Biochemist: The target is a lipocalin family protein from Bacteroides: MSKFWAIKDDVQTVPYVDLERYMGLWYEIASYPKWFEKGLTDVSAYYAIDGNSVNVINSGYKNGKLKRAKGRAAVVEGWGNARLKVSFFRPFYGKYWVVDLAPDYSWAVVSHPRRSSLWILCRTKTMDEACYESILNRLASNGFDTSLLVRMHHSL

The starting binder is a nanobody, numbered sequentially along its chain: QVQLVESGGGLVQAGGSLRLSCAVSGRITSDYAAGWFRQAPGKEREFVATILLSDGSTLYADSVKGRFTISRDTAKNMVFLQMNSLKIEDTALYYCAVVRSDEFIGPFYVSRNAYWGQGTQVTVSS

Computed backbone of the complex, before any changes:
Amino acid sequence: MSKFWAIKDDVQTVPYVDLERYMGLWYEIASYPKWFEKGLTDVSAYYAIDGNSVNVINSGYKNGKLKRAKGRAAVVEGWGNARLKVSFFRPFYGKYWVVDLAPDYSWAVVSHPRRSSLWILCRTKTMDEACYESILNRLASNGFDTSLLVRMHHSL
Amino acid sequence: QVQLVESGGGLVQAGGSLRLSCAVSGRITSDYAAGWFRQAPGKEREFVATILLSDGSTLYADSVKGRFTISRDTAKNMVFLQMNSLKIEDTALYYCAVVRSDEFIGPFYVSRNAYWGQGTQVTVSS
């Protein structure tokens, strides 16, 4: 095996995700901007195991109206459940890599391996600011441009 | 470096047809998706159609299904949009885009790493 597999600019995932604990509702705290999706507030994702796959429901509000997208995710074997493929319409998919995760599963950080997408997720609509800054510092140390992150607005 | 040049726009009466072309220069591979998006004056850019370069699988916005057809010519690095039964509400600046297929989750999410053309104007008159 060539030692070049250890190139420093590779995105690293967490070693293990307990998939059942990861399920349920996640609120978006911040993300990289989406090219043509603006005006969304209250963005959330809901995950539920369904056999060998995961049902995905992304929700948000635009102009006071609820918007939902239903999709499915599959775990990529051999990575401790930390790498998934998510699809809202076959054959199109996105890579979903869990790159940071709270020990109590209260927050998670998800990216694409090319650092082209980034989400900071929380079980609650708000995140402790010291915790948020801690996450940003680790992301910056791992080659992510945190200045591109946009905070999501949630109505309380 | 990838560059995209759209052509084939113009003025057409409602019910008419146009064919848009997108010339892609630079290095892209079969693991890319190509697509068409449009932006009407005062509105946000919206998804029209996309095609996987690997196998030709397509996805269309509901508003254009049955009227528009996306296609590709991989040998010439070209992407096309055949627009039939045009309506006044199809008037917009039409953009071609390419992105890696594993960075295109669906019609509402396009990676910040997508390449875009400058657009070609389509105007539909009554």
């Amino acid at each position: 095996m060539s030692k070049f597999w250890a190139i420093k600019d590779d995105v690293q995932t967490v070693p293990y995700v307990d998939l059942e604990r990861y399920m349920g509702l996640w609120y978006e705290i911040a993300s990289y901007p989406k090219w043509f999706e603006k005006g969304l507030t209250d963005v959330s994702a809901y995950y539920a195991i369904d056999g060998n796959s995961v049902n995905v429901i992304n929700s948000g509000y635009k102009n006071g109206k609820l918007k939902r997208a239903k999709g499915r995710a599959a775990v990529v074997e051999g990575w401790g459940n930390a790498r998934l493929k998510v699809s809202f319409f076959r054959p199109f998919y996105g890579k979903y890599w869990v790159v940071d995760l709270a020990p109590d599963y209260s927050w998670a950080v998800v990216s694409h391996p090319r650092r082209s997408s980034l989400w900071i997720l929380c079980r609650t609509k708000t995140m402790d600011e010291a915790c948020y800054e801690s996450i940003l510092n680790r992301l910056a140390s791992n080659g992510f441009d945190t200045s591109l992150l946009v905070r999501m607005h949630h109505s309380l | 470096q990838v560059q995209l040049v759209e052509s084939g726009g113009g003025l057409v009466q409602a019910g008419g047809s146009l064919r848009l072309s997108c010339a892609v220069s630079g290095r892209i591979t079969s693991d890319y998706a190509a697509g068409w998006f449009r932006q009407a004056p005062g509105k946000e850019r919206e998804f029209v159609a996309t095609i996987l370069l690997s196998d030709g699988s397509t996805l269309y916005a509901d508003s254009v299904k049955g009227r528009f057809t996306i296609s590709r010519d991989t040998a010439k690095n070209m992407v096309f949009l055949q627009m039939n039964s045009l309506k006044i509400e199809d008037t917009a600046l039409y953009y071609c885009a390419v992105v890696r297929s594993d960075e295109f989750i669906g019609p509402f999410y396009v990676s910040r790493n997508a390449y875009w053309g400058q657009g070609t104007q389509v105007t539909v008159s009554s």

What does the site look like?

Structural biologist: Mostly loops, rich in aromatic and basic side chains. Binder framework residues cover the target's Trp35 and Phe36, CDR2 lies against its Phe89, Pro91 and Phe92, and CDR3 reaches its Tyr93, Lys95, His112 and Arg114. Every structure and change in binding here is computed, not measured.

Biochemist: What does Glu103Asp do in the binder's CDR3?

Structural biologist: Predicted binding is essentially unchanged, so Glu stays. The shorter acid loses the salt bridge to target Arg114 but still touches His112 and hydrogen-bonds to Ser116, suggesting that bridge is dispensable.

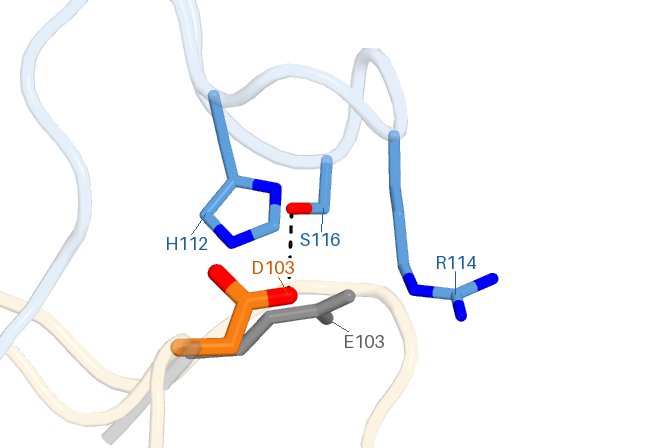
Glu103Asp near target His112, Arg114 and Ser116, with the old side chain gray, the new one orange and target residues blue. Only one of the repeated predictions is pictured each time, with dashes for its possible hydrogen bonds; the discussion ignores those that don't recur across predictions.

Biochemist: And Phe108Ile, in the same loop?

Structural biologist: It comes out level by the score and is dropped. Phe only grazes target Phe36 and Glu37, and Ile finds no stable partner. Some binder contacts with Phe36 and Lys38 disappear at little apparent cost.

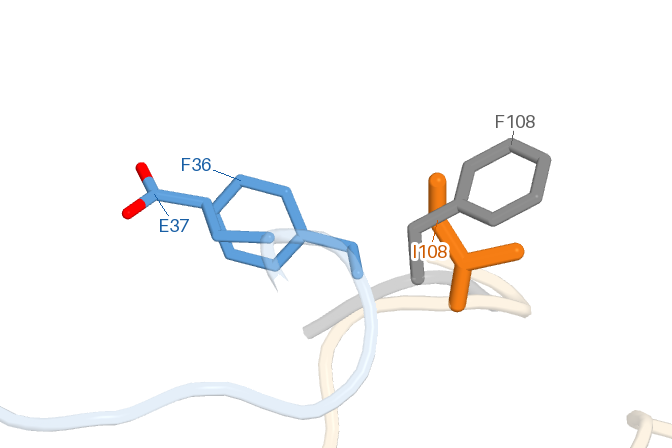
Phe108Ile beside target Phe36 and Glu37.

Biochemist: What about Glu103Gln?

Structural biologist: It is predicted to weaken binding, and no reliable pose emerges. Gln keeps Glu's length without its charge. Since Asp is tolerated, this basic patch of the target probably favors an acid.

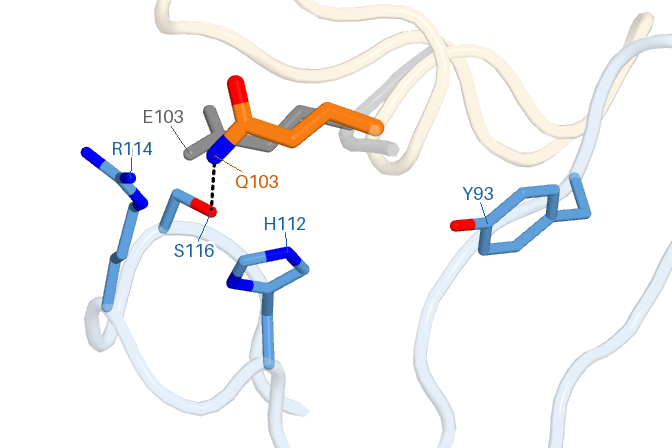
Glu103Gln with target Tyr93, His112, Arg114 and Ser116.

Biochemist: Next door, Phe104Tyr?

Structural biologist: The modelled interface improves, making this the best design so far. The ring trades target Phe92 for Phe88 and Tyr93. No hydrogen bond appears for the added hydroxyl, so the gain may come from better aromatic packing.

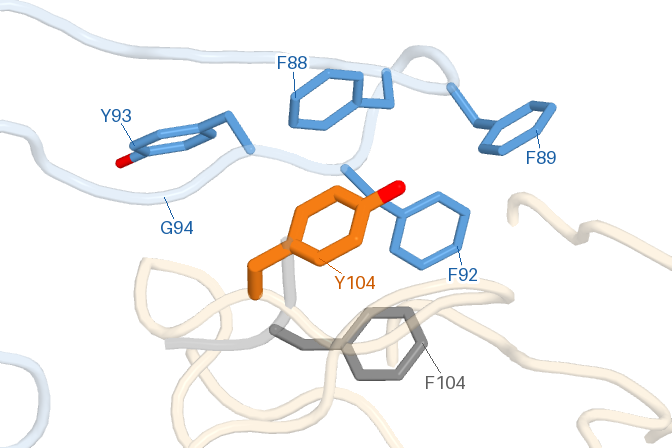
Phe104Tyr among target Phe88, Phe89, Phe92, Tyr93 and Gly94.

Biochemist: On that background, what does Asp102Arg do?

Structural biologist: Predicted binding weakens sharply, and the placement becomes uncertain. Asp forms salt bridges with target Lys95 and Arg114, while its backbone hydrogen-bonds to Lys95 and His112. Arg would presumably turn attraction into repulsion.

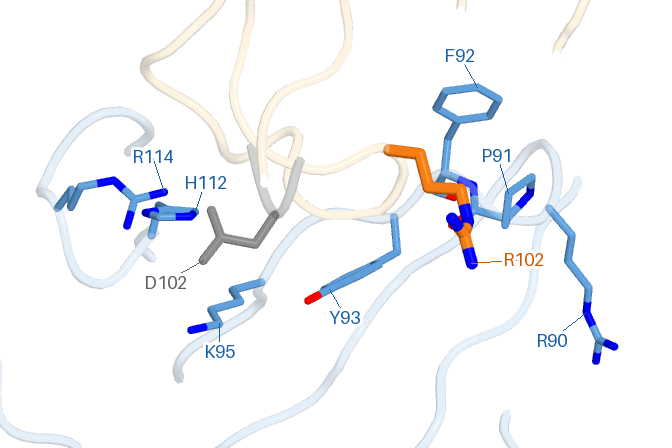
Asp102Arg, laid onto the earlier design's pose, near target Tyr93, Lys95, His112 and Arg114.

Biochemist: How does Ile105Tyr fare?

Structural biologist: It makes no real difference by the score, so Ile remains. Ile merely brushes target Phe92, whereas Tyr reaches Gly94, Lys95, Ser117 and Trp119 and hydrogen-bonds to the Lys95 backbone. Binder Tyr104 loses target Phe88, perhaps cancelling the gain.

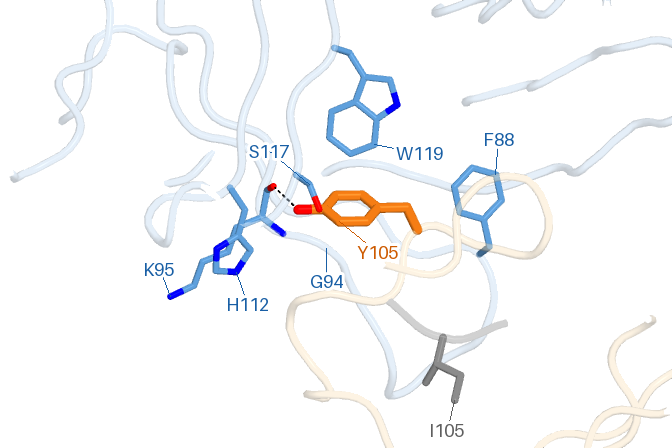
Ile105Tyr, with the old binder laid onto the new pose, near target Gly94, Lys95, Ser117 and Trp119.

Biochemist: In CDR2, Leu52Trp?

Structural biologist: This mutant is predicted to bind far more weakly and has no trustworthy pose. Leu rests on target Pro91 and Phe92, where an indole is probably too bulky.

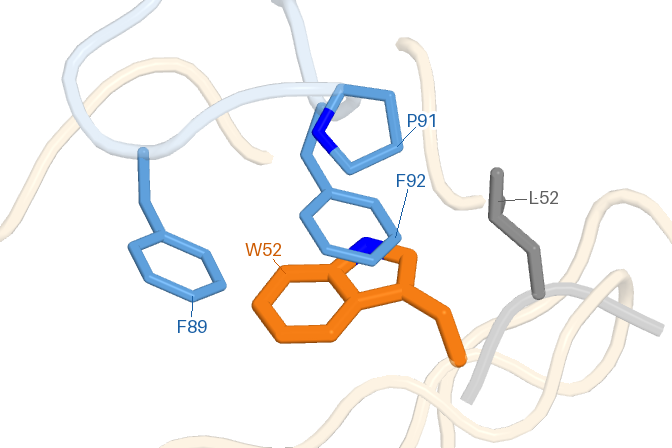
Leu52Trp beside target Phe89, Pro91 and Phe92.

Biochemist: Back in CDR3, Asp102Lys?

Structural biologist: It is far inferior by the score, with no dependable pose. Like Arg, Lys puts a long, positive side chain where Asp pairs with target Lys95 and Arg114, supporting a need for the acid.

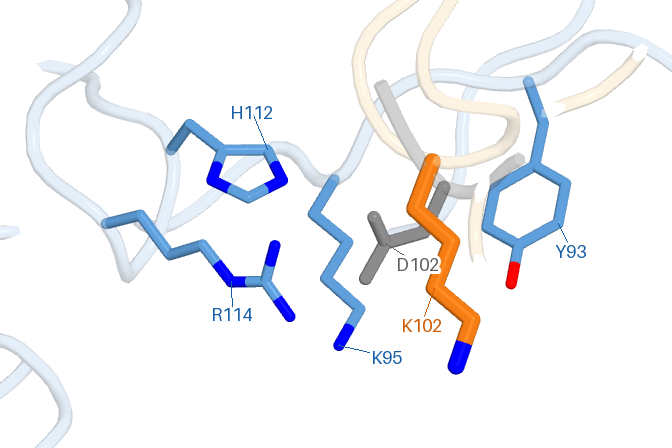
Asp102Lys with target Tyr93, Lys95, His112 and Arg114.

Biochemist: What happens with Phe108Gly?

Structural biologist: The modelled interface deteriorates. In the best design so far, Phe108 packs against target Ala69 and Phe89. Gly offers only a backbone hydrogen bond to target Glu37, the pose shifts, and framework contacts with Trp35 and Phe36 are lost. Since Ile is tolerated in the starting design, some bulk here may steady the loop.

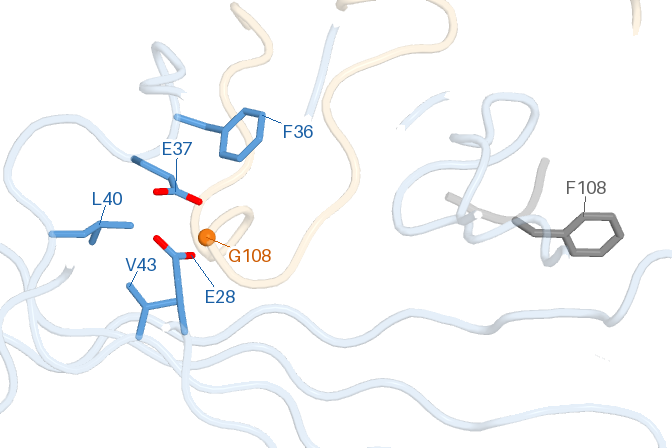
Phe108Gly, with the old binder laid onto the new pose, near target Phe36, Glu37, Leu40 and Val43.

Biochemist: And Leu59Ile, in CDR2?

Structural biologist: That is predicted to weaken binding. Both isomers touch target Phe89 and Phe92, so the local contacts don't explain it. Elsewhere, binder Tyr104 and Tyr109 lose target Phe88 and Trp119, respectively.

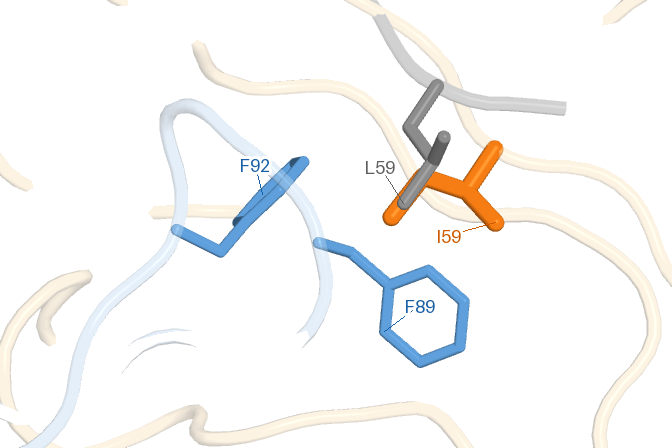
Leu59Ile against target Phe89 and Phe92.

Biochemist: What about Asn113His, late in CDR3?

Structural biologist: Predicted binding holds steady, and Asn is retained. Either side chain rests on target Ser116, so the ring seems to add little, while binder Tyr104 again loses target Phe88.

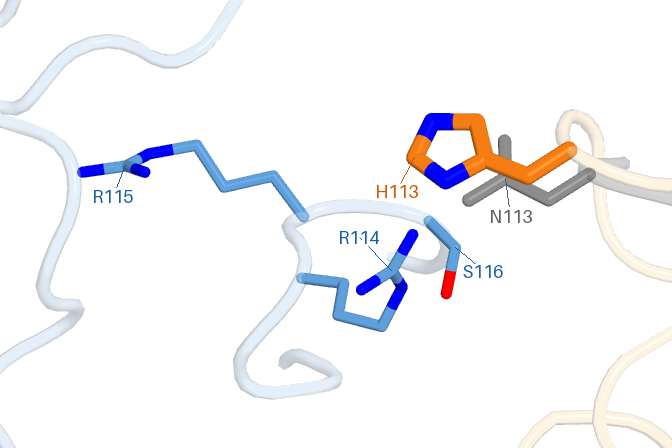
Asn113His near target Arg114, Arg115 and Ser116.

Biochemist: And Phe108Tyr?

Structural biologist: It is predicted to strengthen binding greatly and joins Tyr104 in the best design so far. The ring keeps target Ala69 and Phe89 and adds Phe88, while binder Glu103 gains a hydrogen bond to target His112. Fuller packing may help, though these changes seem modest for so large a gain.

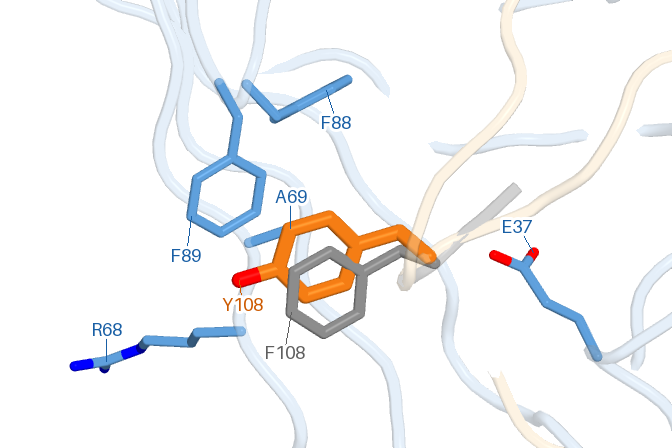
Phe108Tyr among target Glu37, Arg68, Ala69, Phe88 and Phe89.

Biochemist: Two residues along, Val110Ile?

Structural biologist: The modelled interface deteriorates badly. Val touches target Phe36, and Ile also reaches Trp35. But binder Asp102 loses its salt bridge to target Arg114, and binder Glu103 loses its packing there and its hydrogen bond to His112. The extra methyl group may nudge CDR3 out of place.

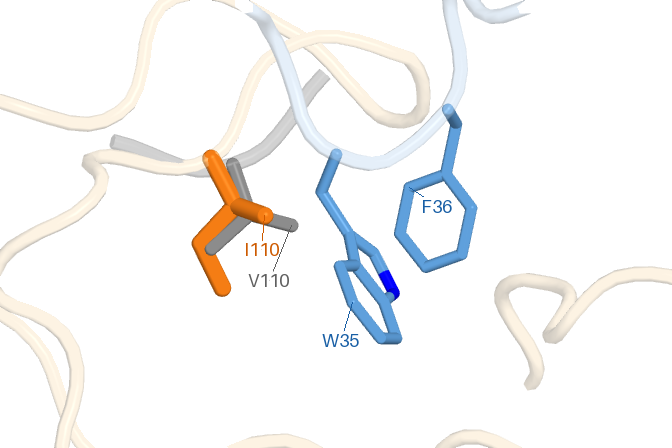
Val110Ile against target Trp35 and Phe36.

Biochemist: What does Glu103Asp/Ile105Pro/Asn113Gly do?

Structural biologist: This mutant is predicted to bind more tightly and becomes the best design so far. Pro105 packs against target Phe88, Tyr93 and Gly94, which Ile does not, and binder residues 104 and 105 gain backbone hydrogen bonds to Tyr93 and Phe88, respectively. The salt bridges to target Arg114 go, and Gly113 scarcely meets target Ser116. Proline may stiffen the loop usefully, but the three substitutions share the credit.

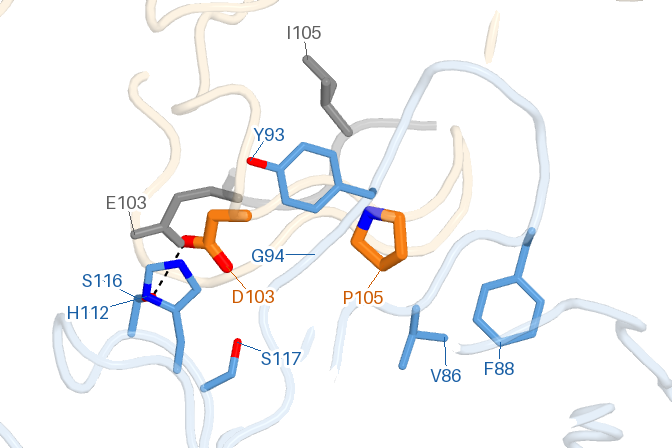
Glu103Asp and Ile105Pro near target Phe88, Tyr93, Gly94, His112 and Ser116.

Biochemist: From there, Tyr104Phe/Pro105Phe/Val110Phe?

Structural biologist: It is much inferior by the score. Phe104 keeps target Phe92 and the backbone bond to Tyr93, but Phe105 abandons target Phe88 for Lys95 and Trp119. Phe110 leaves target Phe36 and only skims Trp35, and binder Tyr109 loses target Asn58 and Ala69. No single substitution can be blamed.

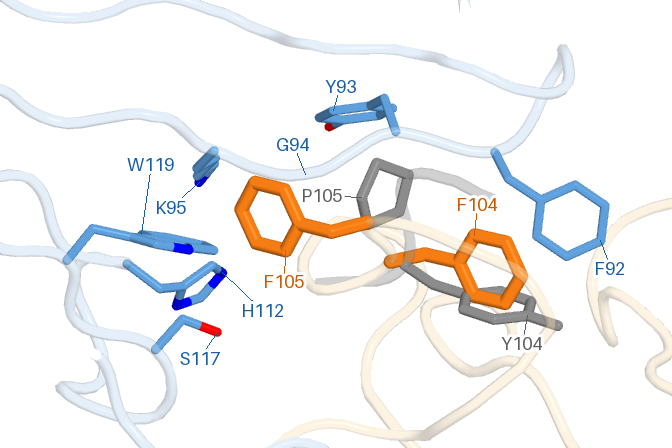
Pro105Phe and Tyr104Phe near target Phe92, Tyr93, Gly94, Lys95 and Trp119.

Biochemist: And Pro105Ser alone?

Structural biologist: Predicted binding weakens, so Pro stays. Ser preserves the backbone bond to target Phe88 and the packing on Phe88 and Tyr93, but loses Gly94, and binder Phe37 loses target Phe36. Proline's ring apparently contributes shape or rigidity.

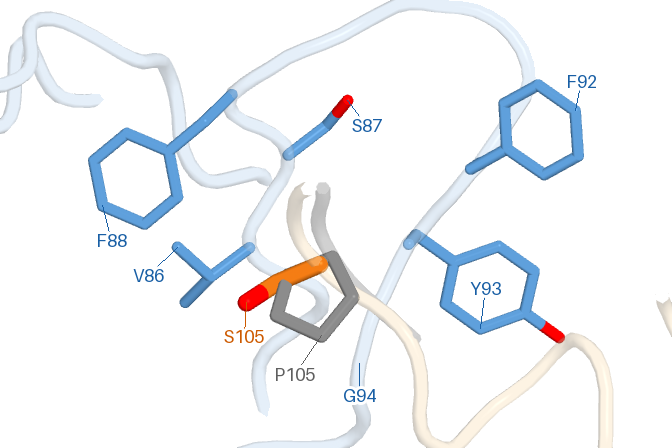
Pro105Ser near target Phe88, Phe92, Tyr93 and Gly94.

Biochemist: Which design is best overall?

Structural biologist: Glu103Asp/Phe104Tyr/Ile105Pro/Phe108Tyr/Asn113Gly, which has a confidently modelled interface and is predicted to bind far more tightly than the start: QVQLVESGGGLVQAGGSLRLSCAVSGRITSDYAAGWFRQAPGKEREFVATILLSDGSTLYADSVKGRFTISRDTAKNMVFLQMNSLKIEDTALYYCAVVRSDDYPGPYYVSRGAYWGQGTQVTVSS

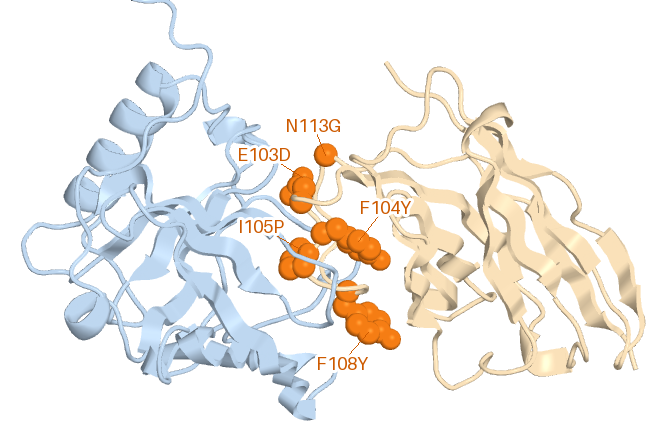
The final complex, with the target pale blue, the binder pale orange and side chains that differ from the start as orange spheres.

Biochemist: So what does this target want from a binder?

Structural biologist: The predictions favor acids at binder positions 102 and 103, facing the target's basic patch around Lys95, His112 and Arg114. They favor Tyr104 and Pro105, whose backbones pair with target Tyr93 and Phe88. They also favor Tyr108, though it makes no steady contact in the final model and may act indirectly. Binder Leu52 and Leu59 suit the target's Phe89–Phe92 loop, while Val110 and framework Phe37, Arg45 and Trp116 cover its Trp35 and Phe36 patch. They argue against positive charge at 102, a neutral amide at 103, Ser at 105, Gly at 108, Ile at 59 and extra bulk at 52 or 110.